User: The target is a NUDIX domain-containing protein from Bullifex.

Target sequence: MKALYKYITEGYSGAGIIITYKDEVLFQLRKHPLSWAFIGGGYDKAKDNSFLDTAIRELYEESGIKINKEEIDKNPIHSLGFGKYKWILFHISLTNRPTINGDKEYSDEYIKYKWVKINNYRQELNNREKKHYPLYFFVSYQMKELKRRITFS

Starting 70-residue minibinder: MEKVMDVLMGSDKISASELLKKVTKLIRKEKKKGSDFTQVVILIESLQDQKPEDKERQKALKKLLKEVNS

Predicted complex (target, then binder):
């Protein structure tokens, strides 16, 4: 209910990106809904010419990480499309662990970032956390697809 | 198909019995239209991973998967 309402009120489409470094993946603990998710947000007709632009822009705005389009695997991890809902999740493997320095203006949307082992993410995400936070929708599937891609690369 | 996704995404707010009843009806309507259930199956499987200890919820989600495939 609230998750779907947020999609509707933010514009019906968006994109995100999974960031990996070696055998680790970056998660974001988001506030609305309170859950572990990947960095991403709504498509902005004024700023974005594609969903890839959305993913790059949201990544920079939320984390300060700058990447070029040429560095991203154009074959997304997950594409969701139902009527007005269009969400695309990309992946990039970085050669260096980035410094995370999110824009303070966006601090109301997330609580923290956390690097976890790809093969042990379920156990590591809530390790040393105040409570057990759930995974956002589709995260389990998206992690399964990520593991497949990394295994064959 | 939006209604199916909406109820599933809000499934933590309703009982397993209500979830099963509402979503079964919606799946049957979508089957008559010949809709593609790929993302619904993925969502249901994701929901099974979120609360593995909730036996009634797990039974409902299993039945919904059977309904999709029937």
């Amino acid at each position: 209910m609230k998750a779907l309402y947020k999609y509707i009120t933010e514009g019906y489409s968006g994109a995100g990106i999974i960031i990996t470094y070696k055998d680790e993946v970056l998660f974001q603990l988001r506030k609305h809904p309170l859950s572990w998710a990947f960095i991403g947000g709504g498509y902005d007709k004024a700023k974005d010419n594609s969903f890839l632009d959305t993913a790059i822009r949201e990544l920079y705005e939320e984390s300060g990480i700058k990447i070029n389009k040429e560095e991203i695997d154009k074959n997304p991890i997950h594409s969701l499309g139902f009527g007005k809902y269009k969400w695309i999740l990309f992946h990039i493997s970085l050669t260096n662990r980035p410094t995370i320095n999110g824009d303070k203006e966006y601090s109301d949307e997330y609580i923290k970032y956390k690097w976890v082992k790809i093969n042990n993410y379920r156990q590591e995400l809530n390790n040393r956390e105040k409570k057990h936070y759930p995974l956002y929708f589709f995260v389990s599937y998206q992690m399964k697809e990520l593991k497949r891609r990394i295994t064959f690369s | 198909m939006e209604k199916v996704m909406d109820v599933l995404m809000g499934s933590d707010k309703i009982s397993a019995s209500e979830l099963l009843k509402k979503v079964t009806k919606l799946i049957r309507k979508e089957k008559k239209k010949g809709s593609d259930f790929t993302q619904v199956v993925i969502l249901i499987e994701s929901l099974q991973d979120q609360k593995p200890e909730d036996k009634e919820r797990q039974k409902a989600l299993k039945k919904l998967l059977k309904e999709v495939n029937s």

What is the site like?

Expert: It is largely hydrophobic, including target Leu80, Phe82, Tyr85, Phe137, Phe138 and Tyr141, alongside polar His78, Lys84 and Arg122. The binder's first and third helices face it. All structures and binding outcomes here are computed, not measured. The starting design is our initial reference.

User: What happens with binder Met1 to Arg, Met5 to Tyr, Leu43 to Tyr and Leu47 to Val?

Expert: Computed binding goes down. The methionines lay against target Phe82, and both leucines against Phe137. The candidate has no reliable pose, and no single change can be blamed.

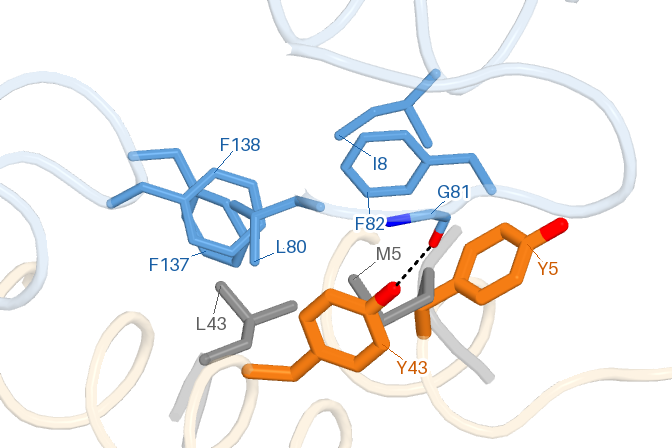
Leu43 to Tyr and Met5 to Tyr near target Phe82, Phe137 and Phe138, with old side chains gray, new ones orange and target residues blue. The close-ups each come from a single predicted structure, whose polar contacts are dashed; the text follows the consensus of the predictions, so the two can differ.

User: And Glu2 to Gln, Met5 to Glu, Leu43 to Pro and Asp49 to Trp?

Expert: Predicted binding drops sharply, leaving the placement uncertain. Possible causes include charge beside target Phe82, proline within the third helix and loss of the salt bridge to target Arg122.

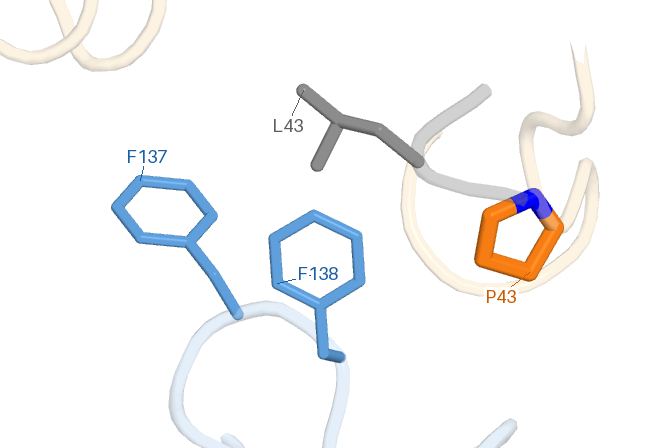
Leu43 to Pro, overlaid on the earlier pose, beside target Phe137 and Phe138.

User: What about Leu47 to Trp alone?

Expert: It lowers computed binding. The leucine rested on target Phe137. Tryptophan may be too bulky there, though no dependable pose confirms this.

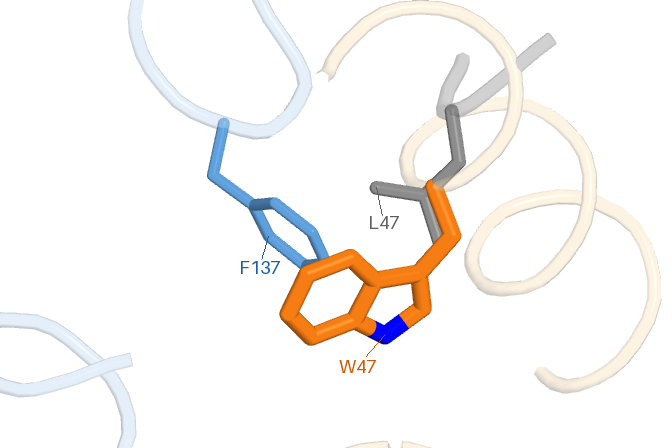
Leu47 to Trp beside target Phe137.

User: Met1 to Asn, Asp6 to Asn, Met9 to Gln and Gln39 to Met?

Expert: Modelled binding goes down, with no clear pose. Polar groups replace methionines that touched target Phe82, Phe137 and Phe138, and binder position 39 loses the amide that hydrogen-bonded to target His78. Any of these could matter.

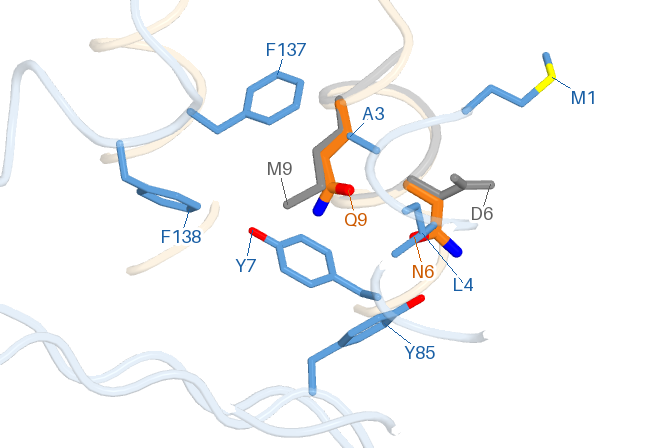
Met9 to Gln and Asp6 to Asn, overlaid on the earlier pose, near target Tyr85, Phe137 and Phe138.

User: How do Asp6 to His and Ile42 to Pro fare?

Expert: Computed binding is about level, so the reference stays. Binder Asp6 had no steady partner, whereas histidine touches target Tyr5. Proline, despite its tendency to disturb helices, keeps isoleucine's contacts with target Phe138 and Tyr141.

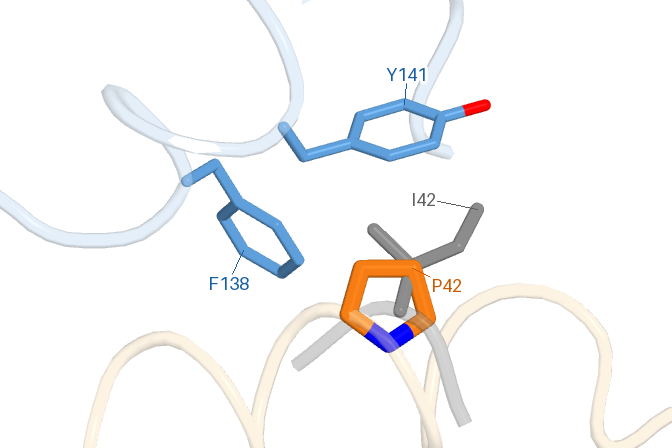
Ile42 to Pro beside target Phe138 and Tyr141.

User: And Ile42 to Ser?

Expert: Predicted binding falls, and the pose becomes uncertain. Small, polar serine probably covers target Phe138 and Tyr141 less well than a hydrocarbon side chain does.

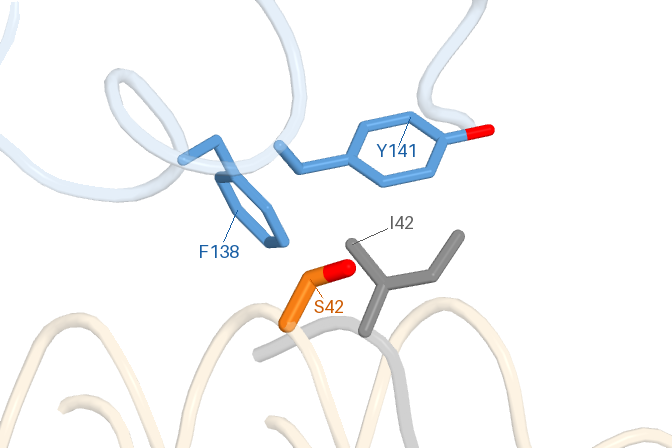
Ile42 to Ser beside target Phe138 and Tyr141.

User: What does Gln39 to Glu do?

Expert: Computed binding barely moves, and the change is not kept. Glutamate still touches target Leu80 but loses Phe82 and the His78 hydrogen bond, suggesting those two contacts are dispensable here.

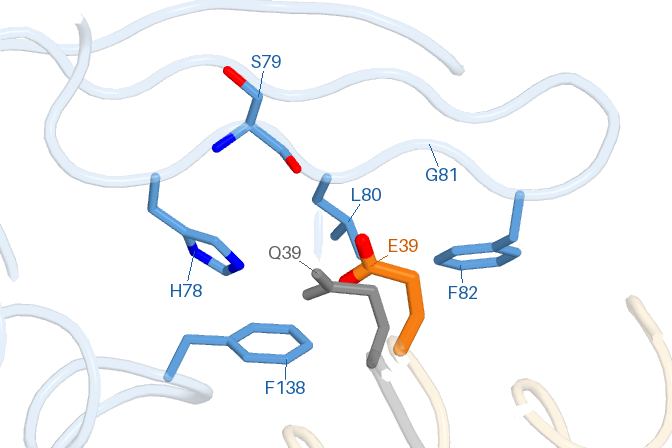
Gln39 to Glu near target His78, Leu80 and Phe82.

User: Suppose Gln39 to Glu comes with Ile42 to Ser, Ser46 to Phe and Asp49 to Glu?

Expert: Binding goes down in the prediction, without a trustworthy pose. Serine at binder position 42 was already unfavorable alone, and replacing binder Ser46 removes a hydroxyl where there was a hydrogen bond to the backbone of target Phe138.

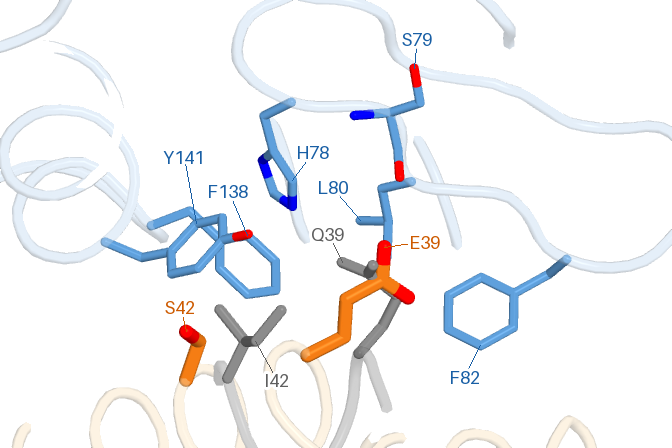
Gln39 to Glu and Ile42 to Ser near target His78, Leu80, Phe138 and Tyr141.

User: What about Met5 to Phe?

Expert: Computed binding goes up, and this candidate becomes the reference. From the first helix, methionine reached only target Phe82, while phenylalanine also reaches Leu80, Tyr85 and Phe138. Its broad ring seems to fit this hydrophobic patch better. Next door, binder Asp6 gains a salt bridge to target Lys84 and a hydrogen bond to Tyr85.

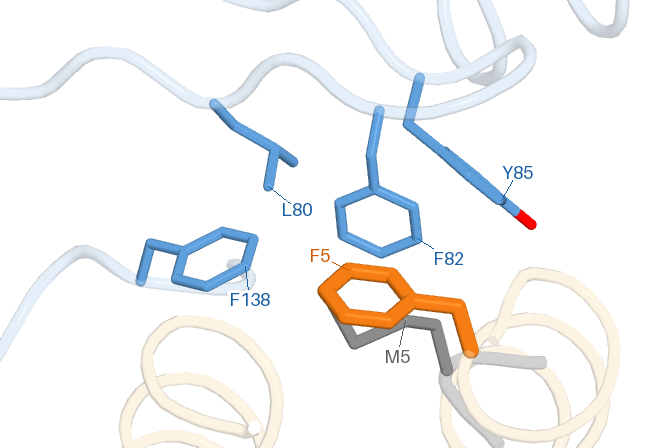
Met5 to Phe among target Leu80, Phe82, Tyr85 and Phe138.

User: Met9 to Phe, Gly10 to Asn, Ile42 to Tyr and Glu45 to Gln?

Expert: Together they raise predicted binding, and all four carry forward. In the reference, binder Met9 touched target Phe137; phenylalanine spans Tyr85, Phe137 and Phe138. Binder Tyr42 keeps isoleucine's partners, while Asn10 and Gln45 make no lasting target contact. Binder Gln50 also picks up a hydrogen bond to the backbone of target Leu135. The added rings are plausible contributors, but this candidate cannot separate them.

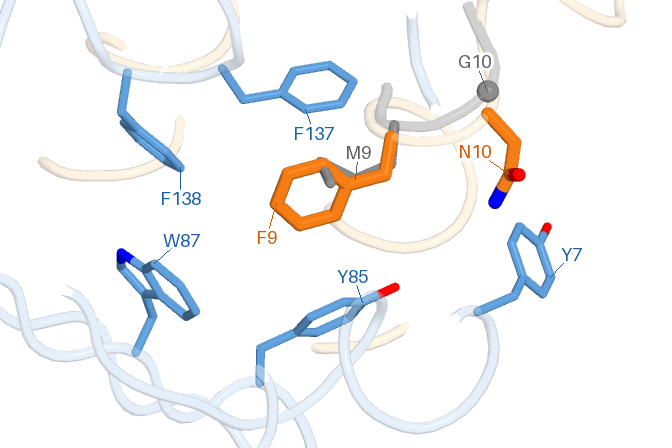
Met9 to Phe and Gly10 to Asn near target Tyr85, Phe137 and Phe138.

User: How does Glu2 to Lys fare?

Expert: Modelled binding declines. Glutamate lay against target Lys84 and Tyr85, whereas lysine meets target Thr9 in a shifted pose. Binder Asp6 loses its salt bridge and hydrogen bond. Repulsion from target Lys84 may contribute.

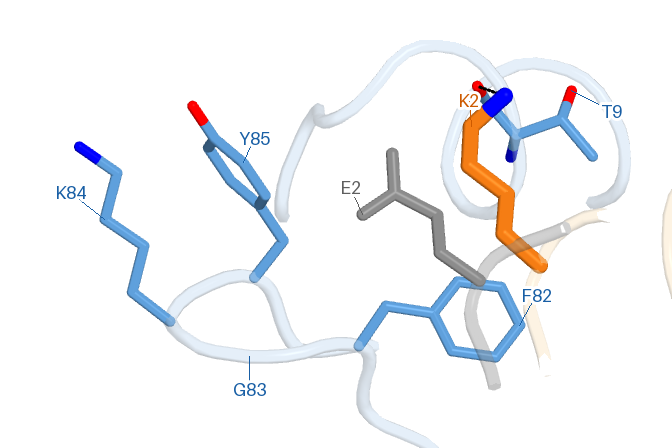
Glu2 to Lys with target Thr9, Lys84 and Tyr85.

User: And Tyr42 to Ile?

Expert: That reversal takes computed binding down. Both residues touch target Phe138 and Tyr141, so the contacts alone do not explain it. Tyrosine does contribute here, perhaps by offering those rings a wider surface.

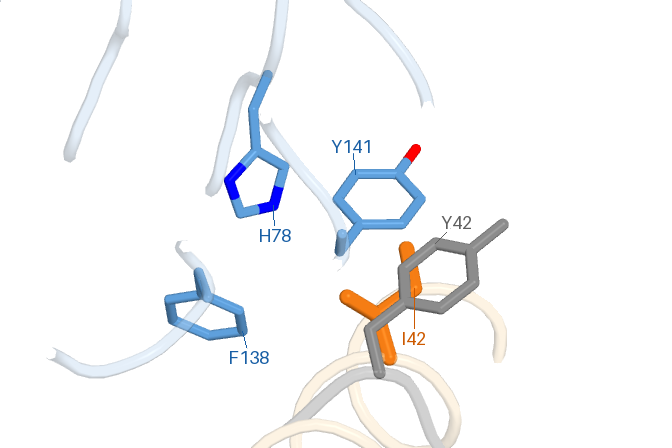
Tyr42 to Ile near target His78, Phe138 and Tyr141.

User: Asp6 to Asn, Phe9 to Met, Gln39 to Asp and Tyr42 to Ile?

Expert: Predicted binding goes far down, and the binder cannot be placed reliably. The candidate gives up two interface rings and the charge that paired with target Lys84, losses that may add up.

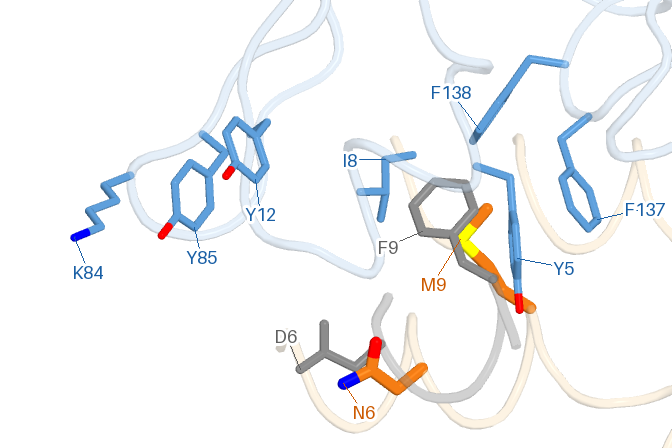
Phe9 to Met and Asp6 to Asn near target Lys84, Tyr85, Phe137 and Phe138.

User: What about Glu2 to Met?

Expert: Computed binding goes down. Methionine settles on target Phe82 instead of Lys84 and Tyr85, binder Met1 loses its contact there, and binder Asp6 loses its salt bridge. Since a neutral replacement also hurts, glutamate itself probably helps position the first helix.

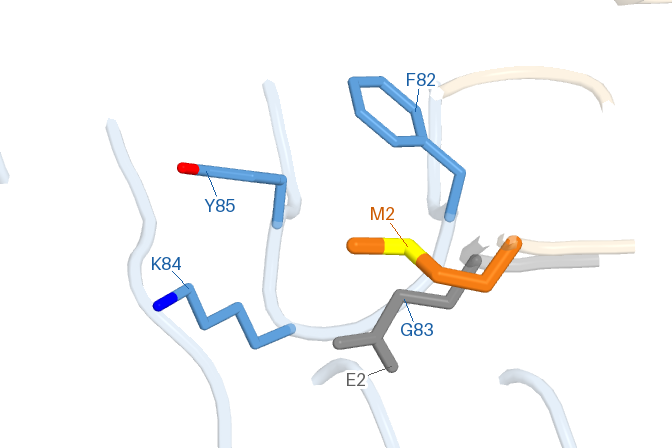
Glu2 to Met near target Phe82, Lys84 and Tyr85.

User: And Leu47 to Ile with Asp49 to Glu?

Expert: Computed binding rises greatly, making this the reference. Both third-helix positions keep their target partners: isoleucine rests on Phe137, and glutamate retains the Arg122 salt bridge and Ser140 hydrogen bond. Binder Ser46 gains contact with target Phe137. Different branching and longer reach may improve the fit, but the contacts hardly explain so large a gain, and neither change can take sole credit.

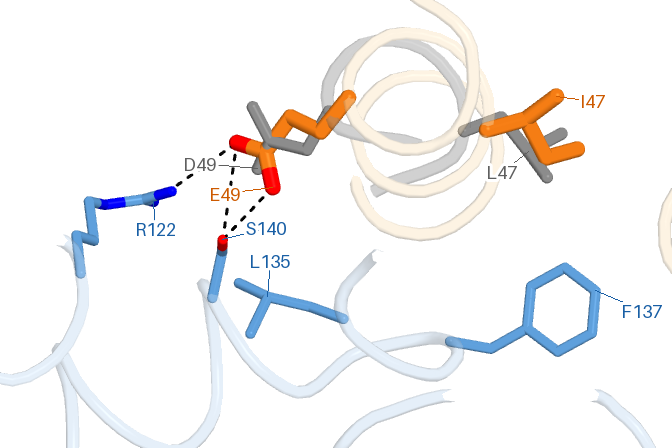
Asp49 to Glu and Leu47 to Ile near target Arg122, Phe137 and Ser140.

User: What does Phe5 to Leu do?

Expert: It sends predicted binding steeply down. Leucine still touches target Phe82 and Tyr85 but misses Leu80. Hydrophobicity alone seems insufficient without the ring's reach and shape.

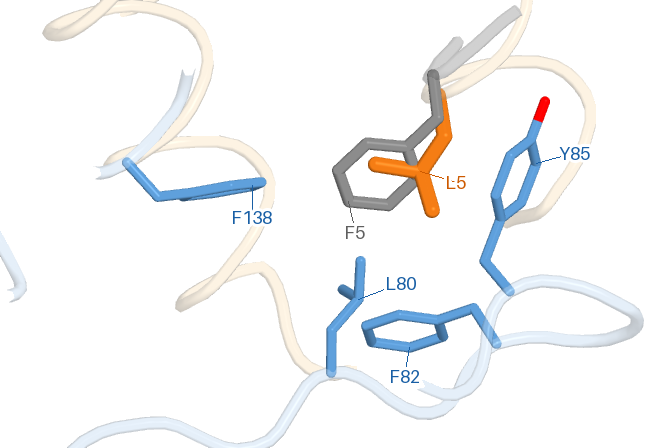
Phe5 to Leu among target Leu80, Phe82, Tyr85 and Phe138.

User: How does Glu2 to Lys fare on this reference?

Expert: Modelled binding goes down again. The side chain leaves target Lys84 for Phe82, binder Phe5 loses target Tyr85, and binder Asp6 loses its salt bridge, much as with methionine.

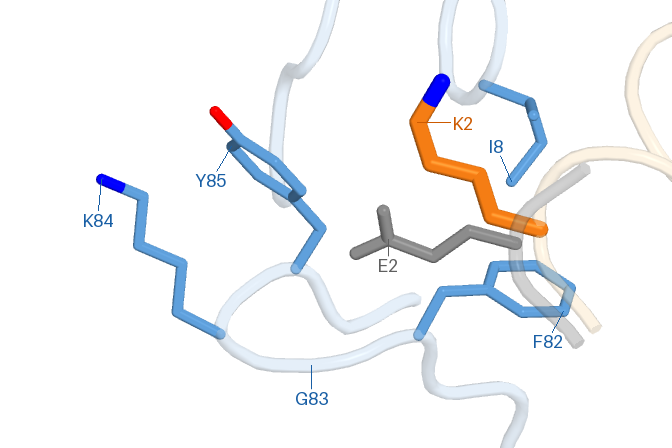
Glu2 to Lys near target Phe82, Lys84 and Tyr85.

User: And Asp6 to Glu?

Expert: Computed binding decreases. Aspartate bonded to target Lys84 and Tyr85, but glutamate hydrogen-bonds to target Tyr5 instead, and binder Met1, Glu2 and Phe5 each lose a contact. With the charge unchanged, length is the likely problem.

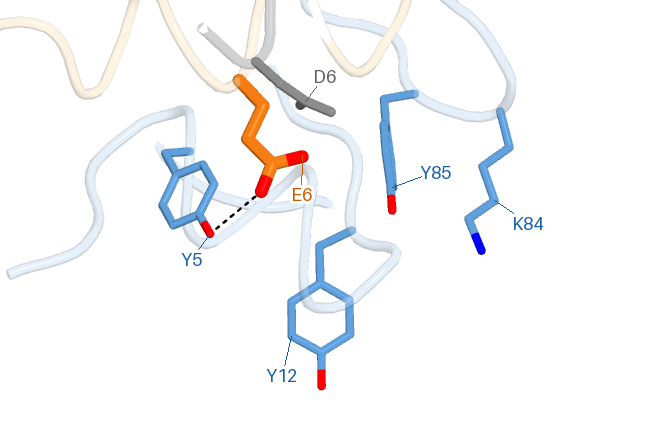
Asp6 to Glu with target Tyr5, Lys84 and Tyr85.

User: Phe5 to Tyr with Asp6 to Phe?

Expert: There is a large fall in predicted binding. Tyrosine keeps target Leu80 and Phe82 but loses Tyr85. The new phenylalanine touches target Thr9 in place of aspartate's polar bonds, and binder Phe9 also loses target Tyr85. Either change could be responsible.

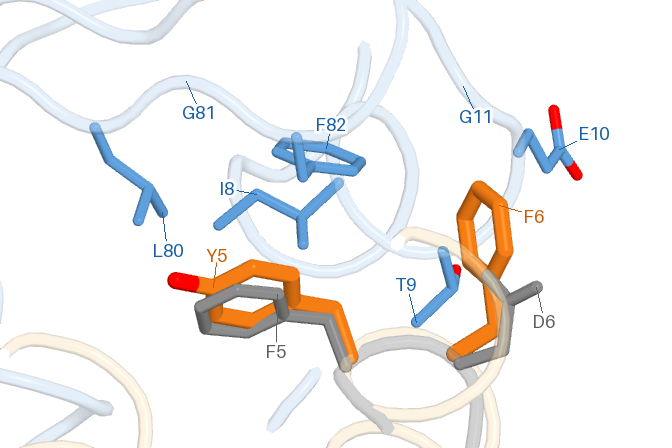
Phe5 to Tyr and Asp6 to Phe near target Thr9, Leu80 and Phe82.

User: Which design is best overall?

Expert: The one carrying Met5 to Phe, Met9 to Phe, Gly10 to Asn, Ile42 to Tyr, Glu45 to Gln, Leu47 to Ile and Asp49 to Glu. Its computed binding is far above the start, and its interface is confidently predicted.

Its sequence: MEKVFDVLFNSDKISASELLKKVTKLIRKEKKKGSDFTQVVYLIQSIQEQKPEDKERQKALKKLLKEVNS

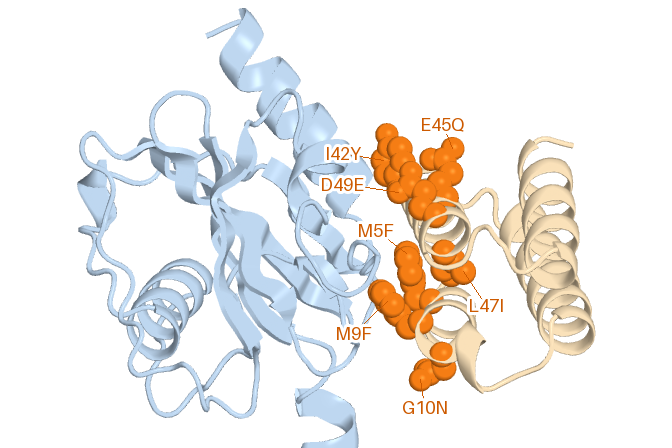
The final complex, with the target pale blue, the binder pale orange and side chains that differ from the start as orange spheres.

User: What does this target want from a binder?

Expert: The predictions favor rings against its aromatic surface. Binder Phe5 covers target Leu80, Phe82 and Tyr85; binder Phe9 spans target Tyr85, Phe137 and Phe138; and binder Tyr42 meets target Phe138 and Tyr141. Aliphatic binder Leu43 and Ile47 sit against target Phe137, while binder Ser46 and Gln50 hydrogen-bond to that loop's backbone.

They also favor well-placed acids: binder Glu2 and the short Asp6 beside target Lys84, and binder Glu49, in combination with Ile47, facing target Arg122 and Ser140. Binder position 39 appears more tolerant, at least of glutamate.

On the binder, the predictions argue against lysine or methionine at 2, leucine at 5, a longer acid at 6, serine at 42 and tryptophan at 47.